The target was the ethyl tert-butyl ether degradation protein EthD from a Rhodobiaceae bacterium.

Target sequence: MIKLSFCLTRKSHLSRSEFQDYWINKHAPLVKSVSKDLKILKYDQIHCQNFDYLDTLRRARVPEGDFPHDYDGIAELYWGSWNIFKNINNEKKSRDAARLLWEDESKFINFHKSPQMFSNIKEIF

Starting antibody Fv, numbered sequentially along each chain: VH: EVQLVESGGGLVQPGGSLRLSCAASGFTSSNYAMHWVRQAPGKGLEWVASIDVKEGTTSYADSVKGRFTISADTSKNTAYLQMNSLRAEDTAVYYCARREAALFLYWGQGTLVTVSS VL: DIQMTQSPSSLSASVGDRVTITCRASQSIDNDLAWYQQKPGKAPKLLIYSAFLLQSGVPSRFSGSRSGTDFTLTISSLQPEDFATYYCQQTYDGLYTFGQGTKVEIK

Backbone model:
């Protein structure tokens, strides 16, 4: 099983709440509607929050200077294997589904500040 | 269905005041930034002000700073533009607009403000 | 502040013509540009977002392109309902600057 993590930065003129509301209420149903065409097994939205104590945790590891870039959310998508993911683009309806998601993302995501990464999962407990 | 309805436009003398209202319907307006965009007769579009109720922030174009105040009443699902010290150059159709994400997707039909002696 | 310079200010065209309108940003704005259509007495209508992408319900004769800070709206075959004023808008920062507009008139 492989995972894509998409660490999301909102477009600069959106508030975090505008971003997160669009993401769960407009974008999430769209992902669900095309999940079979894209062979997505699981989709999680991780909504970043400003809970107290975070700066204390951060300062313990970064004693001086600015903290690393904050994200507004993390999208986590899962496929059965790398071969399954690689072969998605062989079908037109899968390409159309991927384009649909990309088009919607361009309304609210700052792509330049939103890294994506593939990973294997190592479950420790 | 999303609707935005402006009201409160009219004729006013220079130096006068006017309050515009934007009544929203079709869901909760406090979940979105609300905007005013104006258009002088025969001219282009000019963004004027925005309010984000959840973040408690307001923004204004330089041309109106200190004279205009944007506010909201979430219980009435309504945004307001208080316009003071009006000048002839403030004569315009004033549109209420709502963004969906980064886009001005929803607009009202506008209300005319005429500033004239 | 980001300034949006739109040209031409007006043009005359016939039904079936290919029409091109340009908009230049005073700095890099990535693909954060929208195009609107406005008919007399009506509110603006979103046509294109992210420089290239058609809003739902917009006919495929409309298209957008970008070269650096120069953005183009193209109407491949002008229809009677396309006679209107067109505006670009930067969606890069919180000032939401519009271009001056291009009026497309019947020849």
């Amino acid at each position: 099983m492989i995972k894509l993590s998409f660490c999301l930065t909102r477009k600069s003129h959106l508030s975090r709440s505008e971003f997160q509301d669009y993401w769960i209420n407009k974008h999430a149903p769209l992902v669900k509607s095309v999940s079979k065409d894209l062979k997505i097994l699981k989709y999680d939205q991780i909504h970043c929050q400003n809970f107290d104590y975070l700066d204390t945790l951060r300062r313990a590891r970064v004693p001086e200077g600015d903290f690393p870039h904050d994200y507004d959310g993390i999208a986590e998508l899962y496929w059965g294997s790398w071969n399954i993911f690689k072969n998605i683009n062989n079908e037109k309806k899968s390409r159309d589904a991927a384009r649909l998601l990309w088009e919607d993302e361009s309304k609210f995501i700052n792509f330049h500040k939103s890294p994506q990464m593939f990973s294997n999962i190592k479950e420790i407990f | 269905e999303v609707q935005l309805v402006e009201s409160g436009g009219g004729l006013v003398q220079p130096g006068g005041s006017l309050r515009l209202s934007c009544a929203a319907s079709g869901f909760t307006s406090s979940n979105y930034a609300m905007h005013w965009v104006r258009q002088a007769p025969g001219k282009g579009l000019e963004w004027v002000a925005s309010i984000d109720v959840k973040e408690g922030t307001t923004s204004y174009a330089d041309s109106v700073k200190g004279r205009f105040t944007i506010s909201a009443d979430t219980s009435k699902n309504t945004a307001y533009l208080q316009m003071n010290s009006l000048r002839a150059e403030d004569t315009a159709v004033y549109y209420c607009a709502r963004r969906e994400a980064a886009l001005f997707l929803y607009w009202g039909q506008g209300t005319l403000v005429t500033v004239s002696s | 502040d980001i300034q949006m310079t739109q040209s031409p200010s007006s043009l005359s065209a016939s039904v079936g013509d290919r029409v091109t309108i340009t908009c230049r940003a005073s700095q890099s704005i990535d693909n954060d540009l929208a195009w609107y259509q406005q008919k007399p007495g009506k509110a603006p209508k979103l046509l294109i977002y992210s420089a290239f992408l058609l809003q739902s319900g917009v006919p495929s004769r409309f298209s957008g392109s970008r070269s650096g800070t120069d953005f183009t709206l193209t109407i491949s075959s002008l229809q009677p309902e396309d006679f209107a004023t067109y505006y670009c808008q930067q969606t890069y920062d919180g000032l939401y600057t519009f271009g001056q507009g291009t009026k497309v008139e019947i020849k």

All structures and binding outcomes described here were computational predictions, and none was measured.

The first round made the edit light T91→I in CDR-L3. The starting design had no reliable pose on the target, so no contacts could be assigned to the threonine. The edit improved the predicted grip, and the variant became the baseline, the best design so far and the one on which the next edit was made. Light I91 formed a hydrogen bond through its backbone to target H13. Threonine has the same backbone groups, so the isoleucine may have helped indirectly, by settling the loop against the histidine.

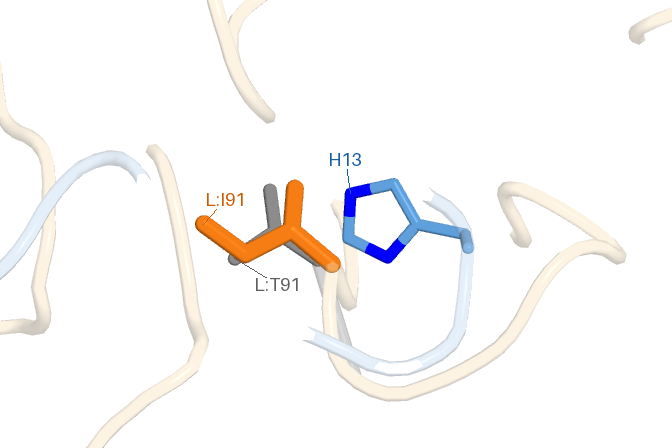
Light T91→I beside target H13, with the old side chain in gray, the new one in orange and target residues in blue. Each close-up shows one of several predicted models, with close polar atoms joined by dashes; only those that persist from model to model count as bonds in the text.

Round 2 tested light D32→K in CDR-L1, where the aspartate formed a salt bridge with target K11. The variant was predicted to bind far worse than the baseline and was dropped. It could no longer be placed on the target with confidence. The likely cause was the charge reversal, which removed the salt bridge and would have set one lysine against another.

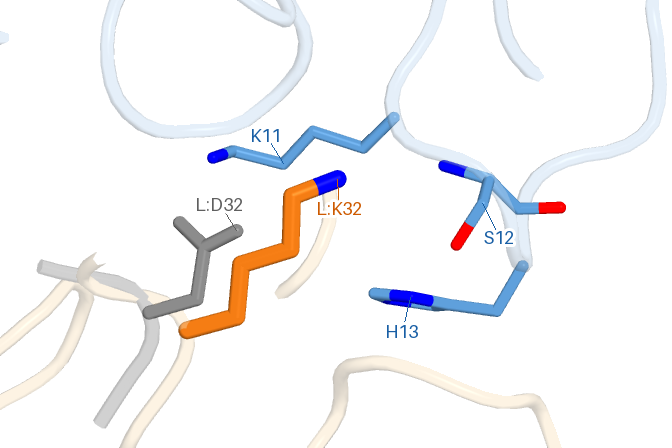
Light D32→K with target K11, S12 and H13, the variant being laid onto the earlier design's pose.

In round 3, light S50→P replaced a CDR-L2 serine that hydrogen-bonded to both the side chain and the backbone of target S106. This yielded a binder expected to grip less firmly, and the serine was retained. No dependable pose emerged for the variant. Proline lacks both a hydroxyl and a backbone NH, and its ring restricts the main chain, so it may have distorted the loop as well as removing polar contacts.

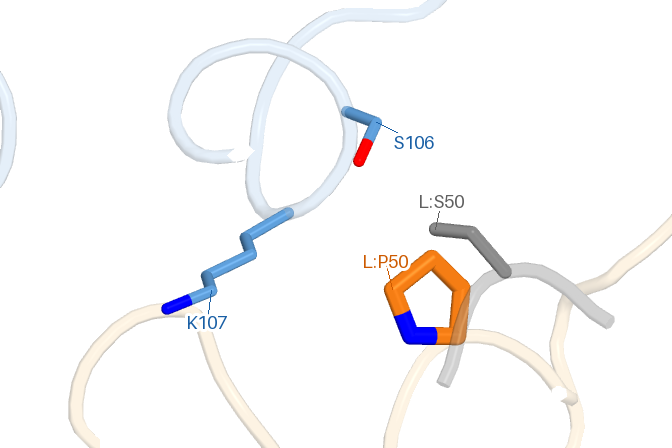
Light S50→P with target S106 and K107.

Round 4 introduced heavy K54→R in CDR-H2. The lysine lay against target S17 and formed a salt bridge with target D21. The edit was essentially neutral for predicted binding and was not adopted. Arginine reproduced both contacts, although the salt bridge between heavy E100 and target K26 was lost elsewhere. Either long, positively charged side chain appeared able to serve this site.

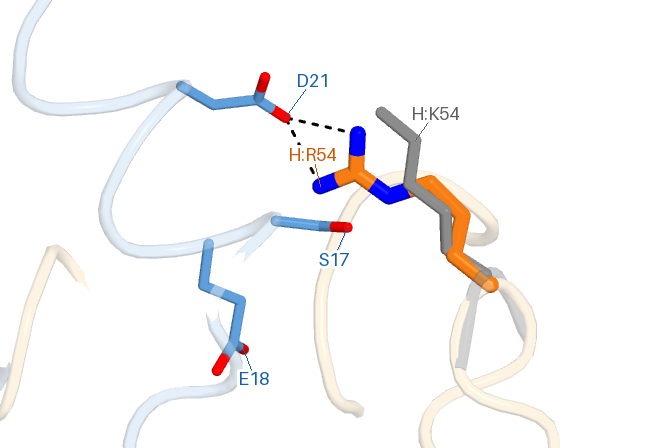
Heavy K54→R with target S17, E18 and D21.

Round 5 examined light L53→I in CDR-L2, where the leucine rested on the helical target residues W102 and E103. In this variant, modelled recognition of the target was better, and it became the baseline. Isoleucine contacted the same residues, so the contacts alone did not explain the gain. Branching closer to the backbone may have given a better fit to the helix surface.

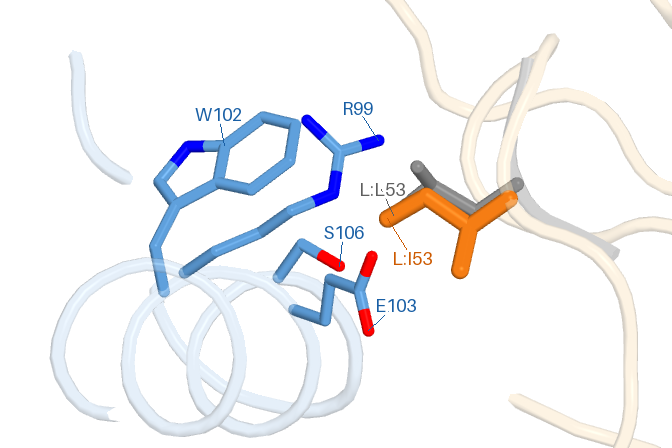
Light L53→I with target R99, W102, E103 and S106.

In round 6, light D30→Y replaced a CDR-L1 aspartate that hydrogen-bonded to target H112. Adding it to the baseline strengthened the predicted grip, and it was carried forward. The tyrosine packed against target H112 in place of the hydrogen bond. Elsewhere, heavy R99 gained a hydrogen bond to the backbone of target H13, and heavy D52 lost one to target S15. An aromatic ring offers a histidine a broad surface, which plausibly outweighed the polar contact given up.

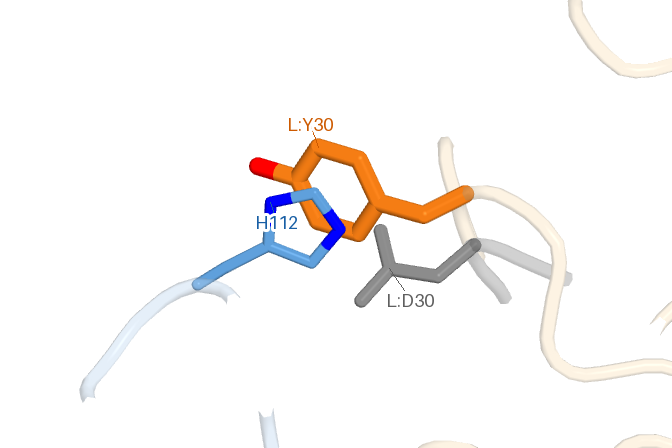
Light D30→Y with target H112.

Round 7 tested light S50→A, removing the hydroxyl of a serine that was hydrogen-bonded to target S106. The variant was predicted to bind about as well as the baseline, which stayed unchanged. Alanine only grazed target S106, while light Y49 gained a hydrogen bond to the backbone of target E103. The serine's hydrogen bond therefore seemed dispensable, suggesting that proline had fared poorly in round 3 because of its ring or its backbone constraints.

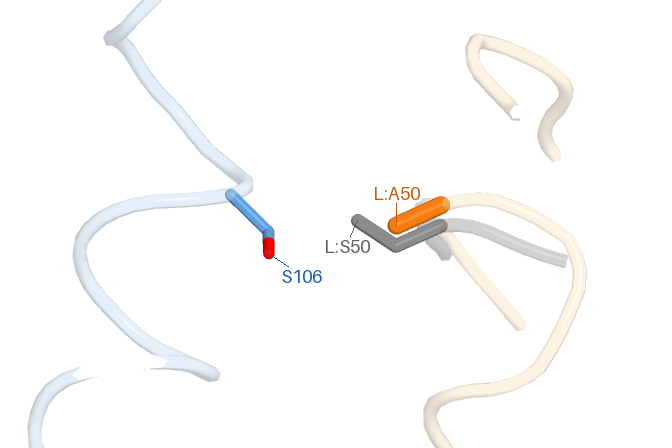
Light S50→A with target S106.

Round 8 combined heavy D52→N, heavy A101→V and light N31→D. Heavy D52, in CDR-H2, sat close to the like-charged target E18. Heavy A101, in CDR-H3, packed against target Y22, K107 and F108, and light N31, in CDR-L1, had no consistent contact. Together the edits yielded a binder predicted to grip far more firmly, and all three entered the baseline.

Heavy N52 made only marginal contact with target E18 and no longer carried a repelling charge. Heavy V101 kept the alanine's contacts, reached target L14 and formed a backbone hydrogen bond to target H13. Light D31 hydrogen-bonded to target H112. Elsewhere, heavy Y32 gained a hydrogen bond to target K26, and heavy E55 exchanged packing against target S15 for a hydrogen bond. Heavy R99 made the opposite exchange at target H13, and light S50 lost a hydrogen bond to target S106. Reduced repulsion, fuller hydrophobic packing and the added polar contacts could each have contributed, but no edit could be credited individually.

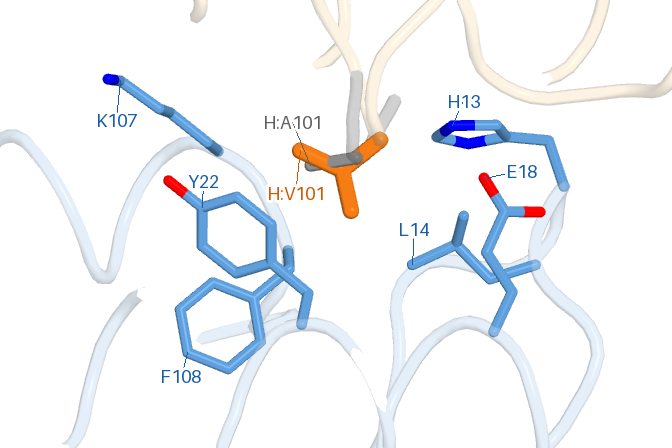
Heavy A101→V with target H13, L14, E18, Y22, K107 and F108.

Round 9 made the framework edit light Y49→I. The tyrosine hydrogen-bonded to the backbone of target E103 and lay against target K107. The edit was a loss for predicted binding and was discarded. Isoleucine still touched target K107 but could not supply the hydrogen bond, and light S50 lost its packing against target S106. The tyrosine's reach and hydroxyl probably helped hold this part of the light chain against the helix.

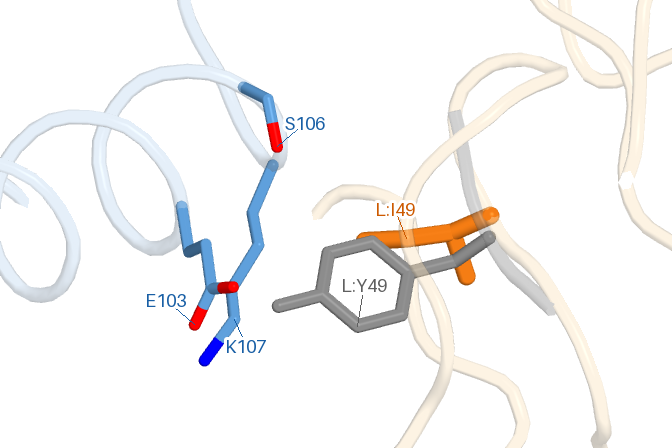
Light Y49→I with target E103, S106 and K107.

In round 10, heavy T57→S altered a CDR-H2 residue with no persistent target contact. Modelled recognition was intact but no better, and the threonine was kept. Serine likewise made no lasting contact, so removing a methyl group here presumably left the interface undisturbed.

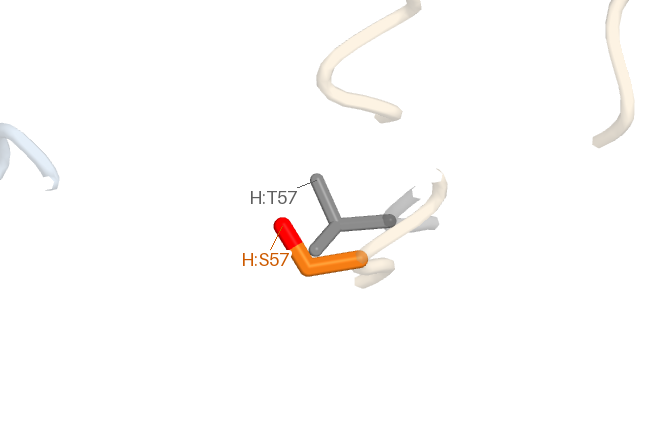
Heavy T57→S, with no target residue near enough to be drawn.

Round 11 combined heavy V101→I, light D31→N and light Y49→K. Heavy V101 packed against target L14, Y22, K107 and F108 and hydrogen-bonded through its backbone to target H13. Light D31 hydrogen-bonded to target H112, and light Y49 engaged target K107 and the backbone of target E103. The combination greatly loosened the predicted grip and was rejected. The variant had no reliable pose from which to read contacts. Isoleucine may have crowded the valine's site, asparagine may have weakened the contact with target H112, and lysine would have placed a positive charge near target K107. These effects could not be separated.

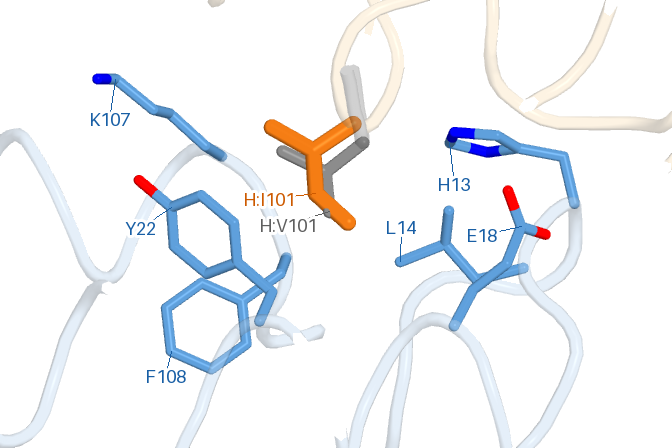
Heavy V101→I with target H13, L14, E18, Y22, K107 and F108.

Round 12 tested light D93→T in CDR-L3, where the aspartate only brushed target H13. The variant was predicted to bind about the same, and the baseline stood. Threonine made equally slight contact, suggesting that the charge at this peripheral position mattered little.

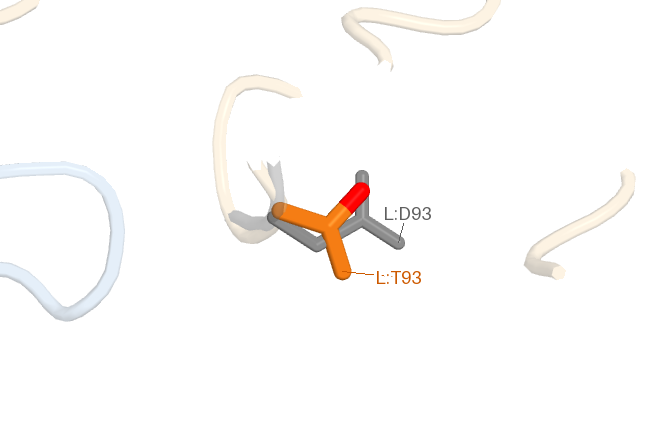
Light D93→T, with no target residue close enough to be shown.

Round 13 introduced heavy L105→Q at a CDR-H3 position that did not consistently touch the target. This yielded a binder expected to grip about as firmly as the baseline, and it was not carried forward. Glutamine also made no steady contact, which probably explained why the change in polarity was tolerated.

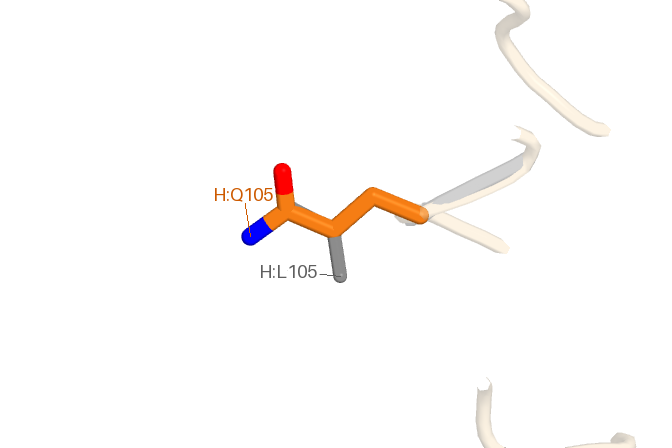
Heavy L105→Q, with no target residue within drawing range.

Round 14 combined heavy V101→A, heavy A102→L and light Y30→D. Heavy V101 contacted target H13, L14, Y22, K107 and F108. Heavy A102 packed against target K11 and K107 and shared a main-chain hydrogen bond with the latter, while light Y30 rested on target H112 and K113. The combination was a large loss for predicted binding and was set aside.

Heavy A101 retained only target Y22 and K107. Heavy L102 touched target K11, H13, L14 and K107 but lacked the main-chain hydrogen bond, and light D30 scarcely reached target H112. New contacts appeared between heavy N52 and target E18, heavy E55 and target S15, and light S50 and target S106. However, heavy Y32 and light D31 lost their hydrogen bonds, and heavy R99 lost its packing against target H13. Moving bulk from heavy position 101 to 102 may have unseated CDR-H3, and removing the tyrosine undid an earlier gain, although each edit's share remained unresolved.

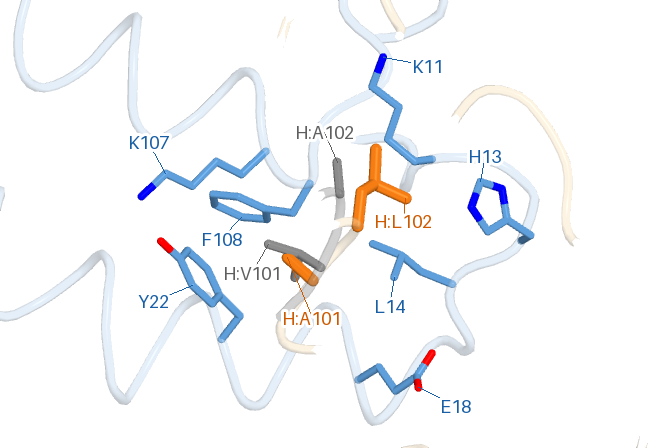
Heavy V101→A and heavy A102→L with target K11, H13, L14, E18, Y22, K107 and F108.

The best design overall was the baseline established in round 8, carrying light D30→Y, N31→D, L53→I and T91→I together with heavy D52→N and A101→V. It had a confidently modelled interface and was predicted to bind far better than the starting design.

Final sequence: VH: EVQLVESGGGLVQPGGSLRLSCAASGFTSSNYAMHWVRQAPGKGLEWVASINVKEGTTSYADSVKGRFTISADTSKNTAYLQMNSLRAEDTAVYYCARREVALFLYWGQGTLVTVSS VL: DIQMTQSPSSLSASVGDRVTITCRASQSIYDDLAWYQQKPGKAPKLLIYSAFILQSGVPSRFSGSRSGTDFTLTISSLQPEDFATYYCQQIYDGLYTFGQGTKVEIK

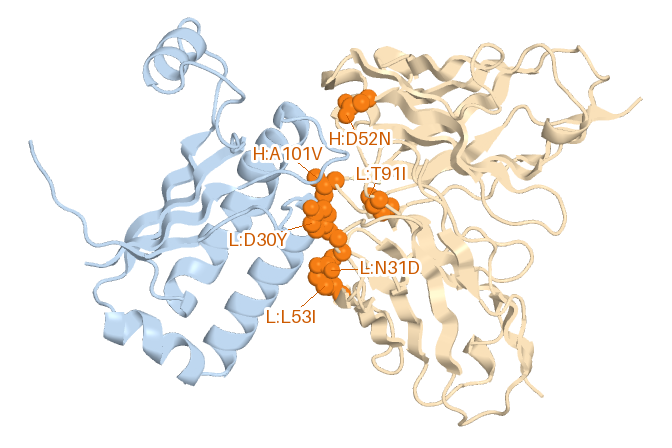
The final complex, with the target in pale blue, the binder in pale orange and the side chains that differ from the start as orange spheres.

Overall, the predictions favored a compact hydrophobic CDR-H3 tip, with heavy V101 against target L14, Y22, K107 and F108 and a small heavy A102 bonded to the backbone of target K107. Target H13 was surrounded by heavy R99 and V101 and light I91, Y92 and Y96. Complementary charges flanked this center: light D32 paired with target K11, heavy E100 with target K26, heavy R99 with target E18, and lysine or arginine at heavy position 54 with target D21. Target H112 was best served by an aromatic residue at light position 30, accompanied in the best design by light D31. Along the target helix containing W102, the models preferred tyrosine at light position 49, serine or alanine at 50 and isoleucine at 53.

The predictions disfavored a positive charge at light position 32, proline at light position 50 and loss of the tyrosine at light position 49. Extra bulk at heavy positions 101 and 102 and an acidic residue at heavy position 52 also appeared unfavorable, though these were varied only alongside other edits. The substitutions tried at heavy positions 57 and 105 and light position 93 made little predicted difference.